# Binding an exposed strand of a cyanovirin-N domain

An exposed β-strand poses a particular chemical problem: a partner must align with its backbone hydrogen-bonding groups while accommodating the side chains around them. On this target, a Cyanovirin-N domain-containing protein from leotiomyceta, many of those side chains are charged.

Target sequence: MKPSTIFISAISYVSLASSAAIANPDDSLNALEKRSCFKTGASYGAEKAAANKAALTACSGALTGTYSKRETRVKCYPIGNNKVVMLTIGLTGKNAPSSRTIYSQECFDGLSKEIECSKGGDTTYGNWRYRADPNEGSC

Starting minibinder, 81 residues: QTENELLDDIIREMGRRASAIPLAEGESRPITLRVPKAKIEPLNVIMELRDKAGNPHRLTLDSEREGEDILVRGILRRLIQ

Predicted complex (target, then binder):
Amino acid sequence: MKPSTIFISAISYVSLASSAAIANPDDSLNALEKRSCFKTGASYGAEKAAANKAALTACSGALTGTYSKRETRVKCYPIGNNKVVMLTIGLTGKNAPSSRTIYSQECFDGLSKEIECSKGGDTTYGNWRYRADPNEGSC
Amino acid sequence: QTENELLDDIIREMGRRASAIPLAEGESRPITLRVPKAKIEPLNVIMELRDKAGNPHRLTLDSEREGEDILVRGILRRLIQ
Repeated sequence: MKPSTIFISAISYVSLASSAAIANPDDSLNALEKRSCFKTGASYGAEKAAANKAALTACSGALTGTYSKRETRVKCYPIGNNKVVMLTIGLTGKNAPSSRTIYSQECFDGLSKEIECSKGGDTTYGNWRYRADPNEGSC
Repeated sequence: QTENELLDDIIREMGRRASAIPLAEGESRPITLRVPKAKIEPLNVIMELRDKAGNPHRLTLDSEREGEDILVRGILRRLIQ
């Protein structure tokens, strides 16, 4: 009999002076695309390509389909080097409808943008929340 | 603390509790978590988890408000392969 080990995301406080994975924030750039990169925690490092492959796999199956309002789905994938990526999609935008279907292209486009954040990211675009978070350990 | 951050904390904690529960194939077990002074709308979460041996599990979460707190209810099931 074996206990399950689940994905743990390290989200920490960061001083205003700390470097983020992206350049210093610019108000003009934030107006064009709202992306929330995590400032602390594990990095993908050399395993970013594996994280994108995990997103492609998730978006060919478990994370696509019809969500009800406020439904959140979470899928964890090992990506090598004692790392995992935790992928989350939610129909949780402010004016989300009672149900909506997400297909593989929109799923992957959303998750891959969060994977561009070297320590992970969590951004809502329209009705969809996309989160991709690397962690050390196992699923 | 934003609503998404609270949701992610709840997911993480419920996952930690789930990992401590050994199950036989096909078995289900309830898990509850009380979250004091929670400002979050009712939960609707489906988690796919694996134990260290790779056995697939599903943890579904919902919630009910109790005064200022919420009671998070999880059902953990070890899937039949």

All structures and binding effects here come from computation rather than experiment.

Initially, the binder's second strand pairs with target Thr72 and Val74, while Asp8 on its first helix forms salt bridges with target Arg129 and Arg131. Below, residues belong to the binder unless marked as the target's. Each variant is built on the running best and compared with it.

## 1. Leu43Phe/Asn44Arg

Loop residue Leu43 has no steady target contact. Asn44, on the second strand, hydrogen-bonds to target Ser68, rests against target Glu71 and pairs with the backbone of target Thr72. Together, the mutations are predicted to be very helpful, and both carry forward.

Phe43 grazes target Arg70. Arg44 loses the bond to target Ser68 but adds a backbone bond to target Arg70 as the binder shifts. Longer strand pairing may contribute, though neither mutation can be credited alone.

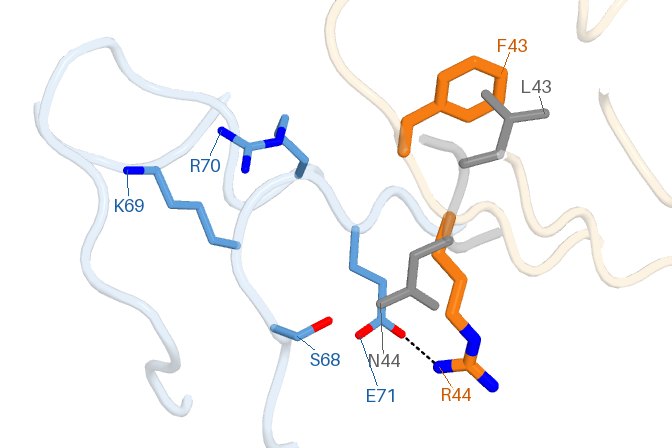
Leu43Phe/Asn44Arg, with old side chains in gray, new ones in orange, and target Ser68, Lys69, Arg70 and Glu71 in blue. Each close-up shows one of several predicted models, with close polar atoms joined by dashes; the description keeps to bonds found in a majority of the models.

## 2. Glu48Gln

Glu48, on the second strand, makes a backbone bond to target Val74 and a salt bridge with target Lys75. Removing its charge is predicted to be harmless, and the running best stands.

Gln48 keeps the backbone bond and hydrogen-bonds to target Lys75, suggesting that the salt bridge is dispensable.

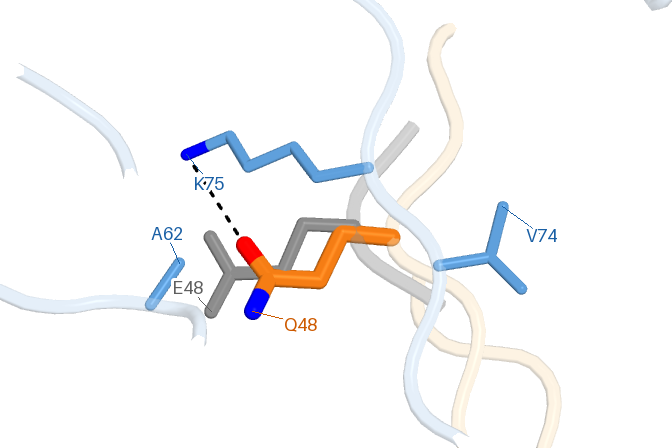
Glu48Gln beside target Ala62, Val74 and Lys75.

## 3. Glu5Asp/Arg44Asn

Glu5, on the first helix, lacks steady contacts, while Arg44 pairs with target Arg70 and Thr72 and lies against target Glu71. The combination is predicted to be harmful and is dropped.

Asn44 keeps those contacts and Asp5 adds none, so contacts do not explain the loss. Arginine's charge may suit the nearby target Glu71, but its effect is not isolated.

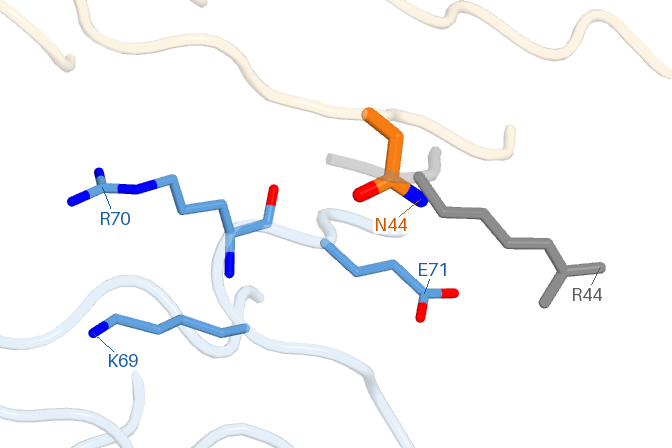
Arg44Asn beside target Lys69, Arg70 and Glu71.

## 4. Ile11Val/Pro42Ala

Ile11, on the first helix, brushes target Thr72 and Val74; loop residue Pro42 bonds through its backbone to target Arg70. These mutations are predicted to be very harmful.

Ala42 keeps the bond, while Val11 falls out of contact. Poorer packing, a more flexible loop, or both could be responsible.

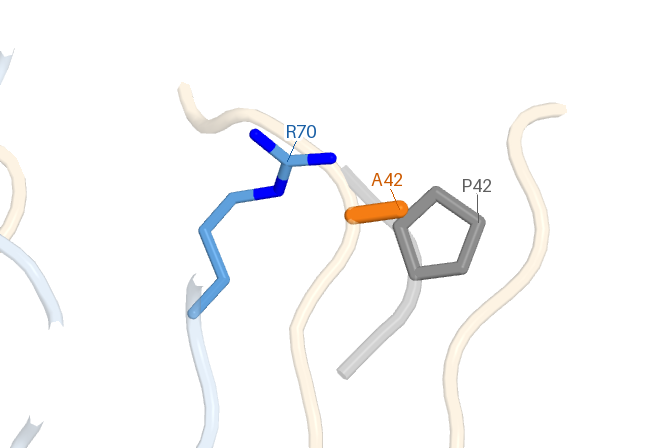
Pro42Ala beside target Arg70.

## 5. Arg16Pro/Glu48Asp

Arg16, on the first helix, has no steady target partner, and Glu48 engages target Val74 and Lys75. The pair is predicted to be harmless but is not retained.

Asp48 preserves those contacts, Pro16 makes none, and Leu7 settles against target Thr72. Proline usually disrupts helices, yet no net penalty appears here.

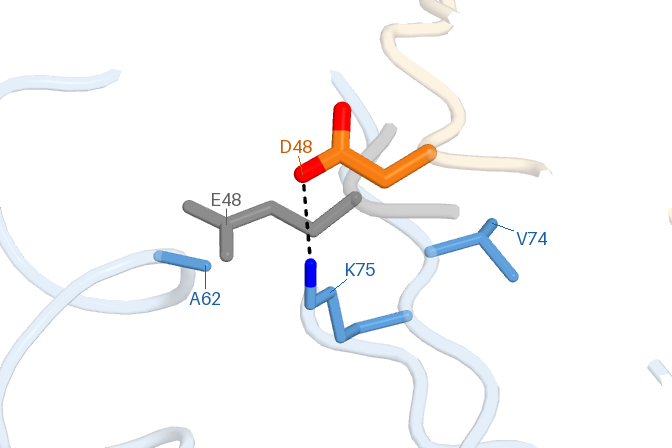
Glu48Asp beside target Ala62, Val74 and Lys75.

## 6. Leu76Val

Leu76 sits on the fourth strand, without steady target contact. Valine is predicted to be helpful and joins the running best.

Val76 makes no contact either, so the gain has no direct explanation at the interface. Valine's preference for β-strands might favor the sheet and underlie the accompanying shift in pose.

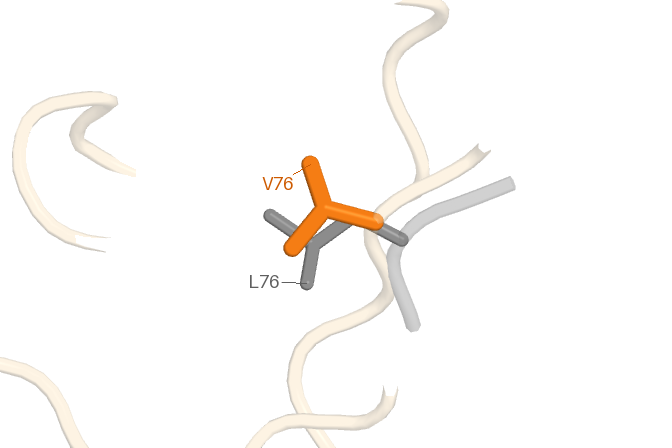
Leu76Val, with no target residue close enough to draw.

## 7. Glu48Asp

Glu48, still engaging target Val74 and Lys75, is now shortened on its own. This is predicted to be harmless, leaving the running best unchanged.

Both the backbone bond and the salt bridge survive, so the extra methylene group seems unnecessary.

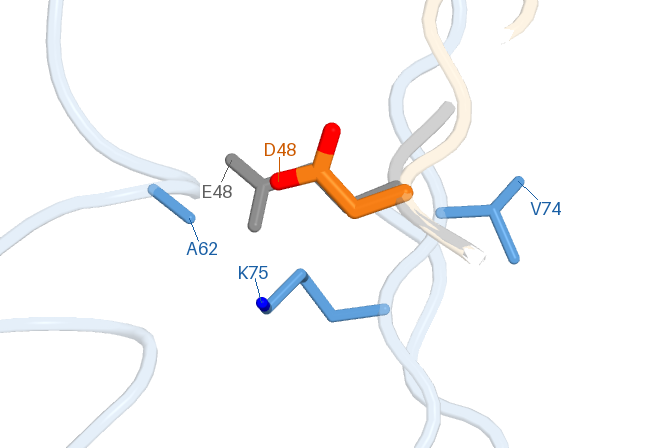
Glu48Asp with target Ala62, Val74 and Lys75.

## 8. Asp8Glu

Asp8 bridges target Arg129 and Arg131 but lies near the like charge of target Asp122. Lengthening it is predicted to be harmless, and aspartate stays.

Glu8 keeps both salt bridges and avoids the close approach to target Asp122. Either acid apparently satisfies this arginine pair.

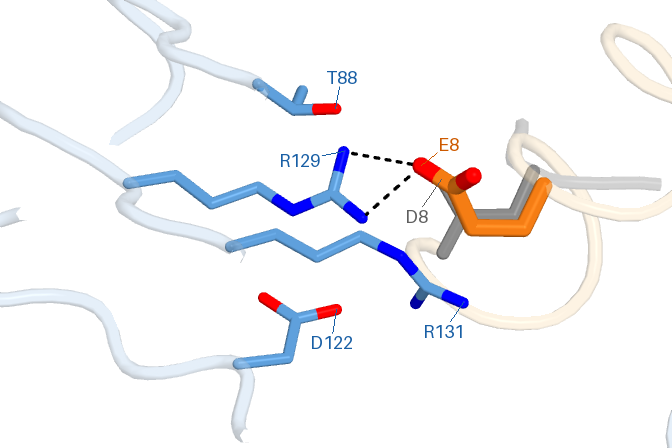
Asp8Glu among target Thr88, Asp122, Arg129 and Arg131.

## 9. Leu49Trp

Leu49, on the second strand, has no lasting contact with the target. Tryptophan is predicted to be helpful and is carried forward.

Trp49 rests against target Cys139, and Glu48 gains a backbone bond to target Cys76, although Pro42 loses its bond to target Arg70. The broad ring probably reaches nonpolar surface that leucine misses, securing this end of the strand.

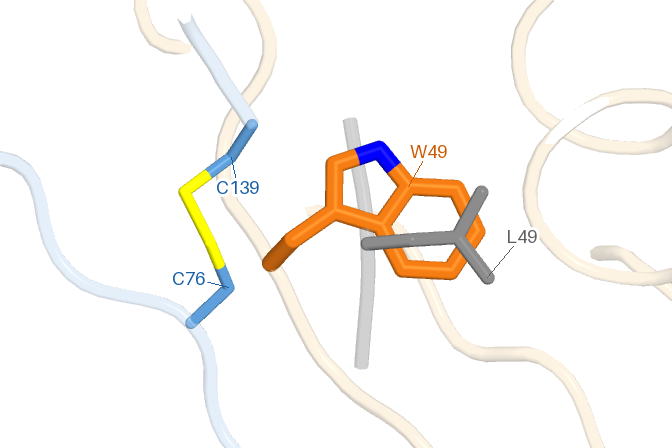
Leu49Trp beside target Cys76 and Cys139.

## 10. Asn4Thr/Phe43Asp

Asn4, on the first helix, leans on target Arg129, while Phe43 grazes target Arg70. Changing both is predicted to be very harmful.

Thr4 only brushes target Asp122 and Arg129. Asp43 presses against target Arg70, and Val45 against target Thr72, but Arg44 loses its backbone bond to target Arg70. The new packing may be a poor exchange for strand pairing.

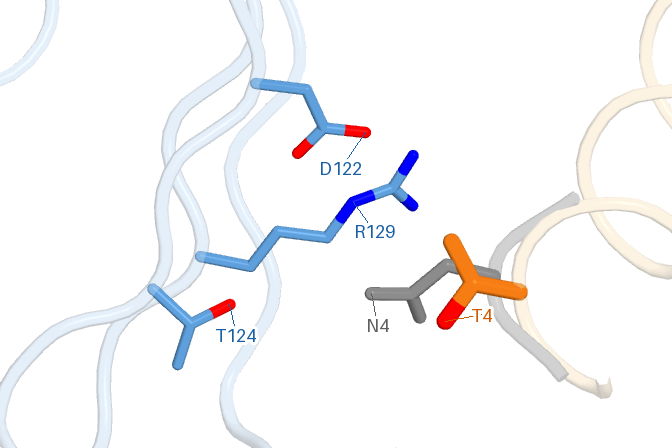
Asn4Thr beside target Asp122, Thr124 and Arg129.

## 11. Asn4Thr

Here only Asn4, which contacts target Arg129, is replaced. The mutation is predicted to be harmless and is not kept.

Thr4 maintains that contact, Val45 meets target Thr72, and Asp8 loses its packing against target Arg131. By comparison, Phe43Asp looks responsible for the previous loss, alone or in combination with threonine.

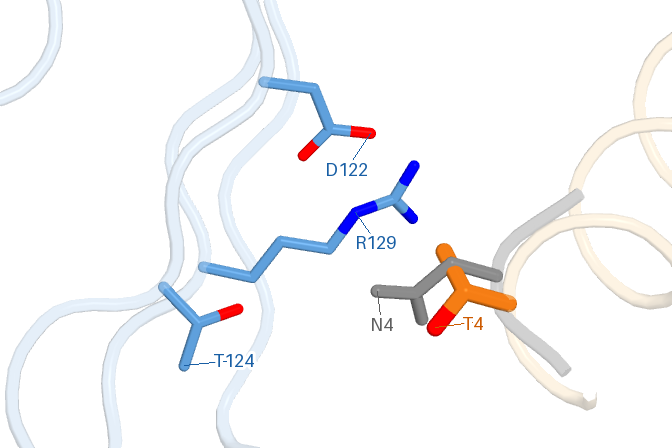
Asn4Thr with target Asp122, Thr124 and Arg129.

## 12. Pro42Gln

In the running best, Pro42 only skims target Arg70. Glutamine is predicted to be harmless; proline remains.

Gln42 restores the backbone bond to that arginine without evident gain. Proline thus seems inessential, which casts suspicion on Ile11Val in variant 4, although the background and replacement differ.

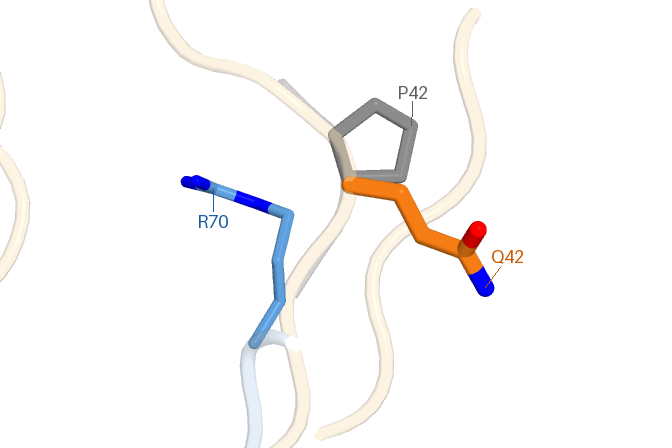
Pro42Gln beside target Arg70, with the old binder laid onto the new pose.

## 13. Asn4Asp/Leu7Tyr

Asn4 contacts target Arg129, and its helix neighbor Leu7 lightly touches target Thr72 and Arg129. This variant is predicted to be very harmful.

Tyr7 hydrogen-bonds to target Thr72, and Pro42 and Val45 gain contacts. However, Asp4 disengages and Asp8 loses its salt bridge and packing with target Arg131. Tyrosine's bulk or the added negative charge may displace the helix.

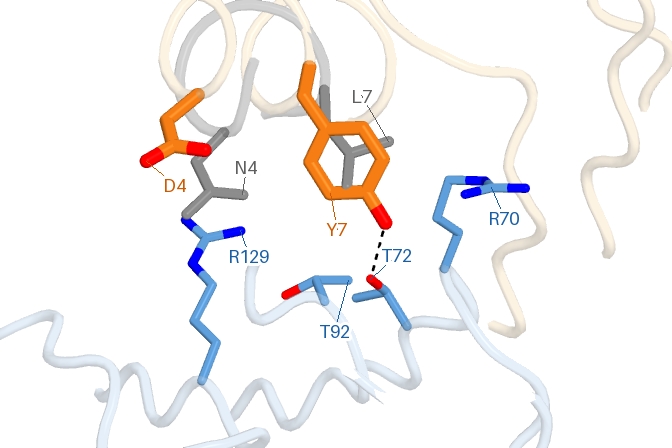
Asn4Asp/Leu7Tyr near target Arg70, Thr72, Thr92 and Arg129, with the old binder laid onto the new pose.

## 14. Leu61Phe

Leu61, on the third strand, makes no steady target contact. Phenylalanine is predicted to be harmless and is not adopted.

Phe61 also stays off the interface. Elsewhere, Arg44 gains a salt bridge with target Glu71 and Ile46 meets target Arg73, so added contacts need not improve a design.

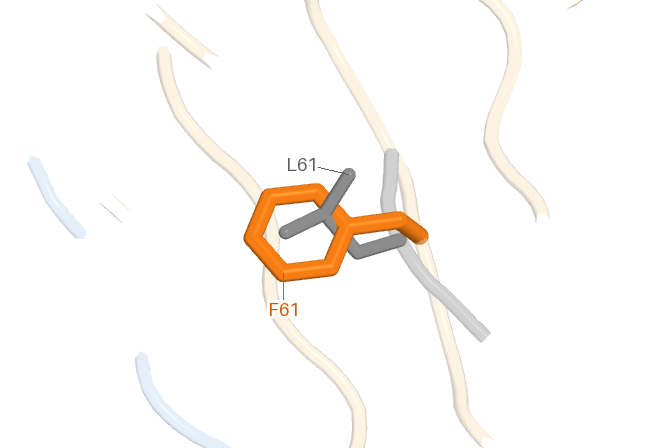
Leu61Phe, with the old binder laid onto the new pose and no target residue close enough to draw.

## 15. Ser19Val/Glu41Asp

Ser19, on the first helix, grazes target Cys139, and loop residue Glu41 lies against target Arg70. The pair is predicted to be harmless, so the running best holds.

Val19 remains a glancing contact, while Asp41 adds a salt bridge with target Arg70. Competition from water may limit that bridge's value.

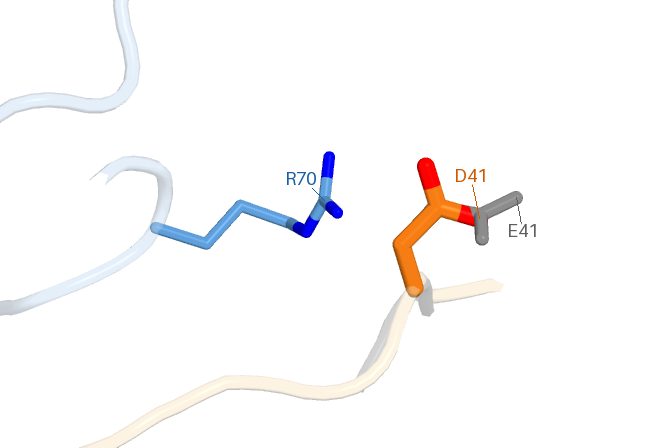
Glu41Asp beside target Arg70.

## 16. Val45Tyr

Val45, within the pairing strand, lightly touches target Thr72 and Val74. Tyrosine is predicted to be very harmful.

The binder can no longer be placed reliably, so its new contacts are unknown. Plausibly, the ring is too large for the space beside the paired strands.

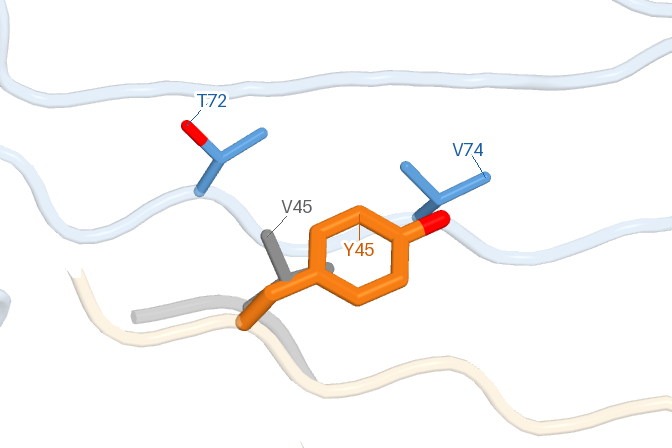
Val45Tyr beside target Thr72 and Val74.

## 17. Glu48Arg

Glu48 now pairs with target Val74 and Cys76 through its backbone. Reversing its charge is predicted to be harmless, and glutamate stays.

Arg48 keeps both bonds and lies against target Lys75 despite their like charges. The backbone seems to do the work here.

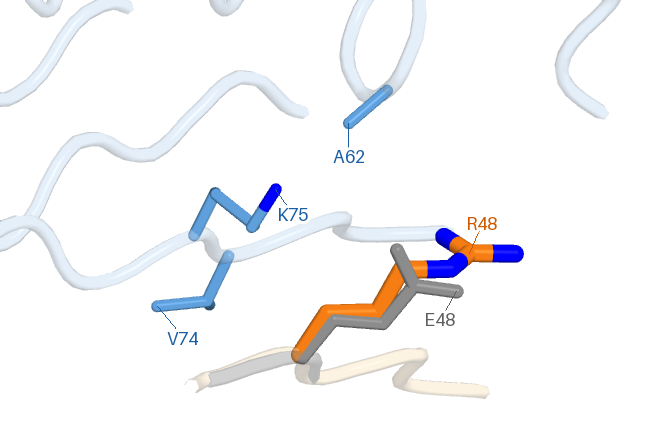
Glu48Arg beside target Ala62, Val74 and Lys75.

## 18. Phe43Glu/Val45Ala

Phe43 skims target Arg70, while Val45 brushes target Thr72 and Val74. Replacing both is predicted to be very harmful.

Glu43 forms a salt bridge with target Arg70, Ala45 meets target Thr72, and Ile11 settles on target Val74. These gains do not explain the loss. Reduced hydrophobic bulk or alanine's weaker strand preference might, but the mutations cannot be separated.

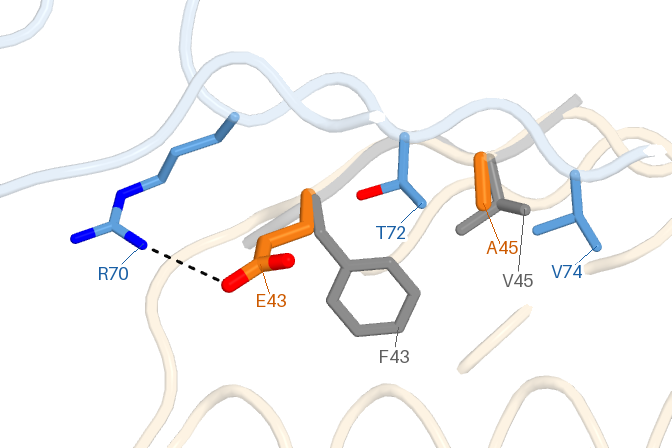
Phe43Glu/Val45Ala beside target Arg70, Thr72 and Val74.

## 19. Glu48Tyr

Glu48, with its backbone bonds to target Val74 and Cys76, becomes aromatic. The change is predicted to be harmless and is not retained.

Tyr48 preserves the pairing and rests against target Ala62 and Lys75, again suggesting that this side chain matters little.

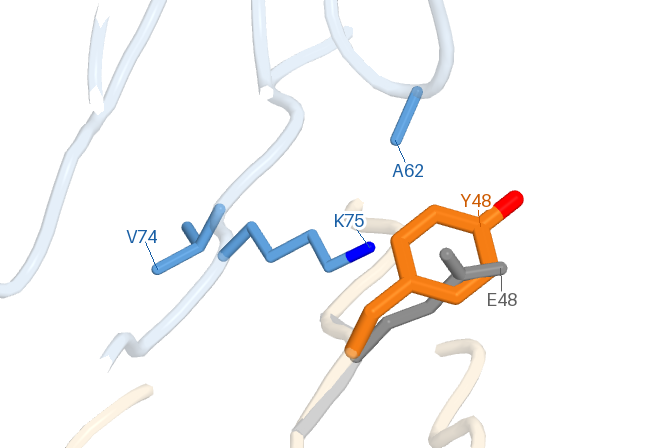
Glu48Tyr beside target Ala62, Val74 and Lys75.

## What this target wants from a binder

The overall best design carries Leu43Phe/Asn44Arg/Leu49Trp/Leu76Val. It is predicted to be far better than the start, with a confidently modelled interface.

Final sequence: QTENELLDDIIREMGRRASAIPLAEGESRPITLRVPKAKIEPFRVIMEWRDKAGNPHRLTLDSEREGEDILVRGIVRRLIQ

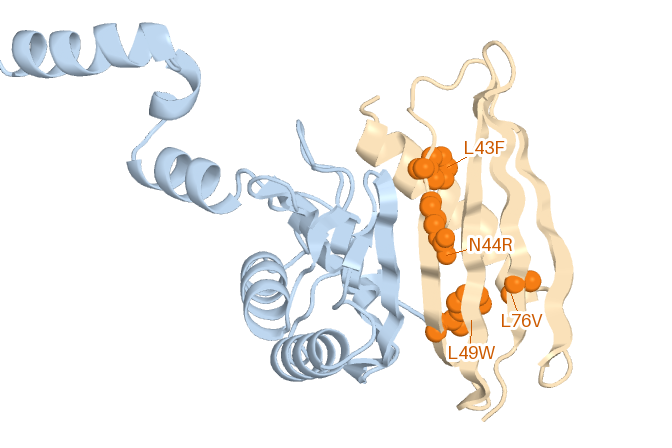
The final complex, with the target pale blue, the binder pale orange, and side chains that differ from the start as orange spheres.

The predictions favor a strand whose backbone at binder positions 44, 46 and 48 pairs with target Arg70, Thr72, Val74 and Cys76, with nonpolar Met47 against target Val74. They prefer Phe43 with Arg44 at one end, and the large ring of Trp49 against target Cys139 at the other, where Lys52 also meets target Ser138. On the helix, either acid at position 8 bridges target Arg129 and Arg131. Away from the interface, valine is favored over leucine at position 76.

Binder position 48 accepts acidic, neutral, basic and aromatic side chains. The predictions argue against a bulky ring at position 45 and, less certainly because the evidence comes from paired mutations, against acids at 43, smaller side chains at 11 or 45, and Asn4Asp/Leu7Tyr. Overall, they favor preserving the strand pairing and its hydrophobic neighbors over adding salt bridges.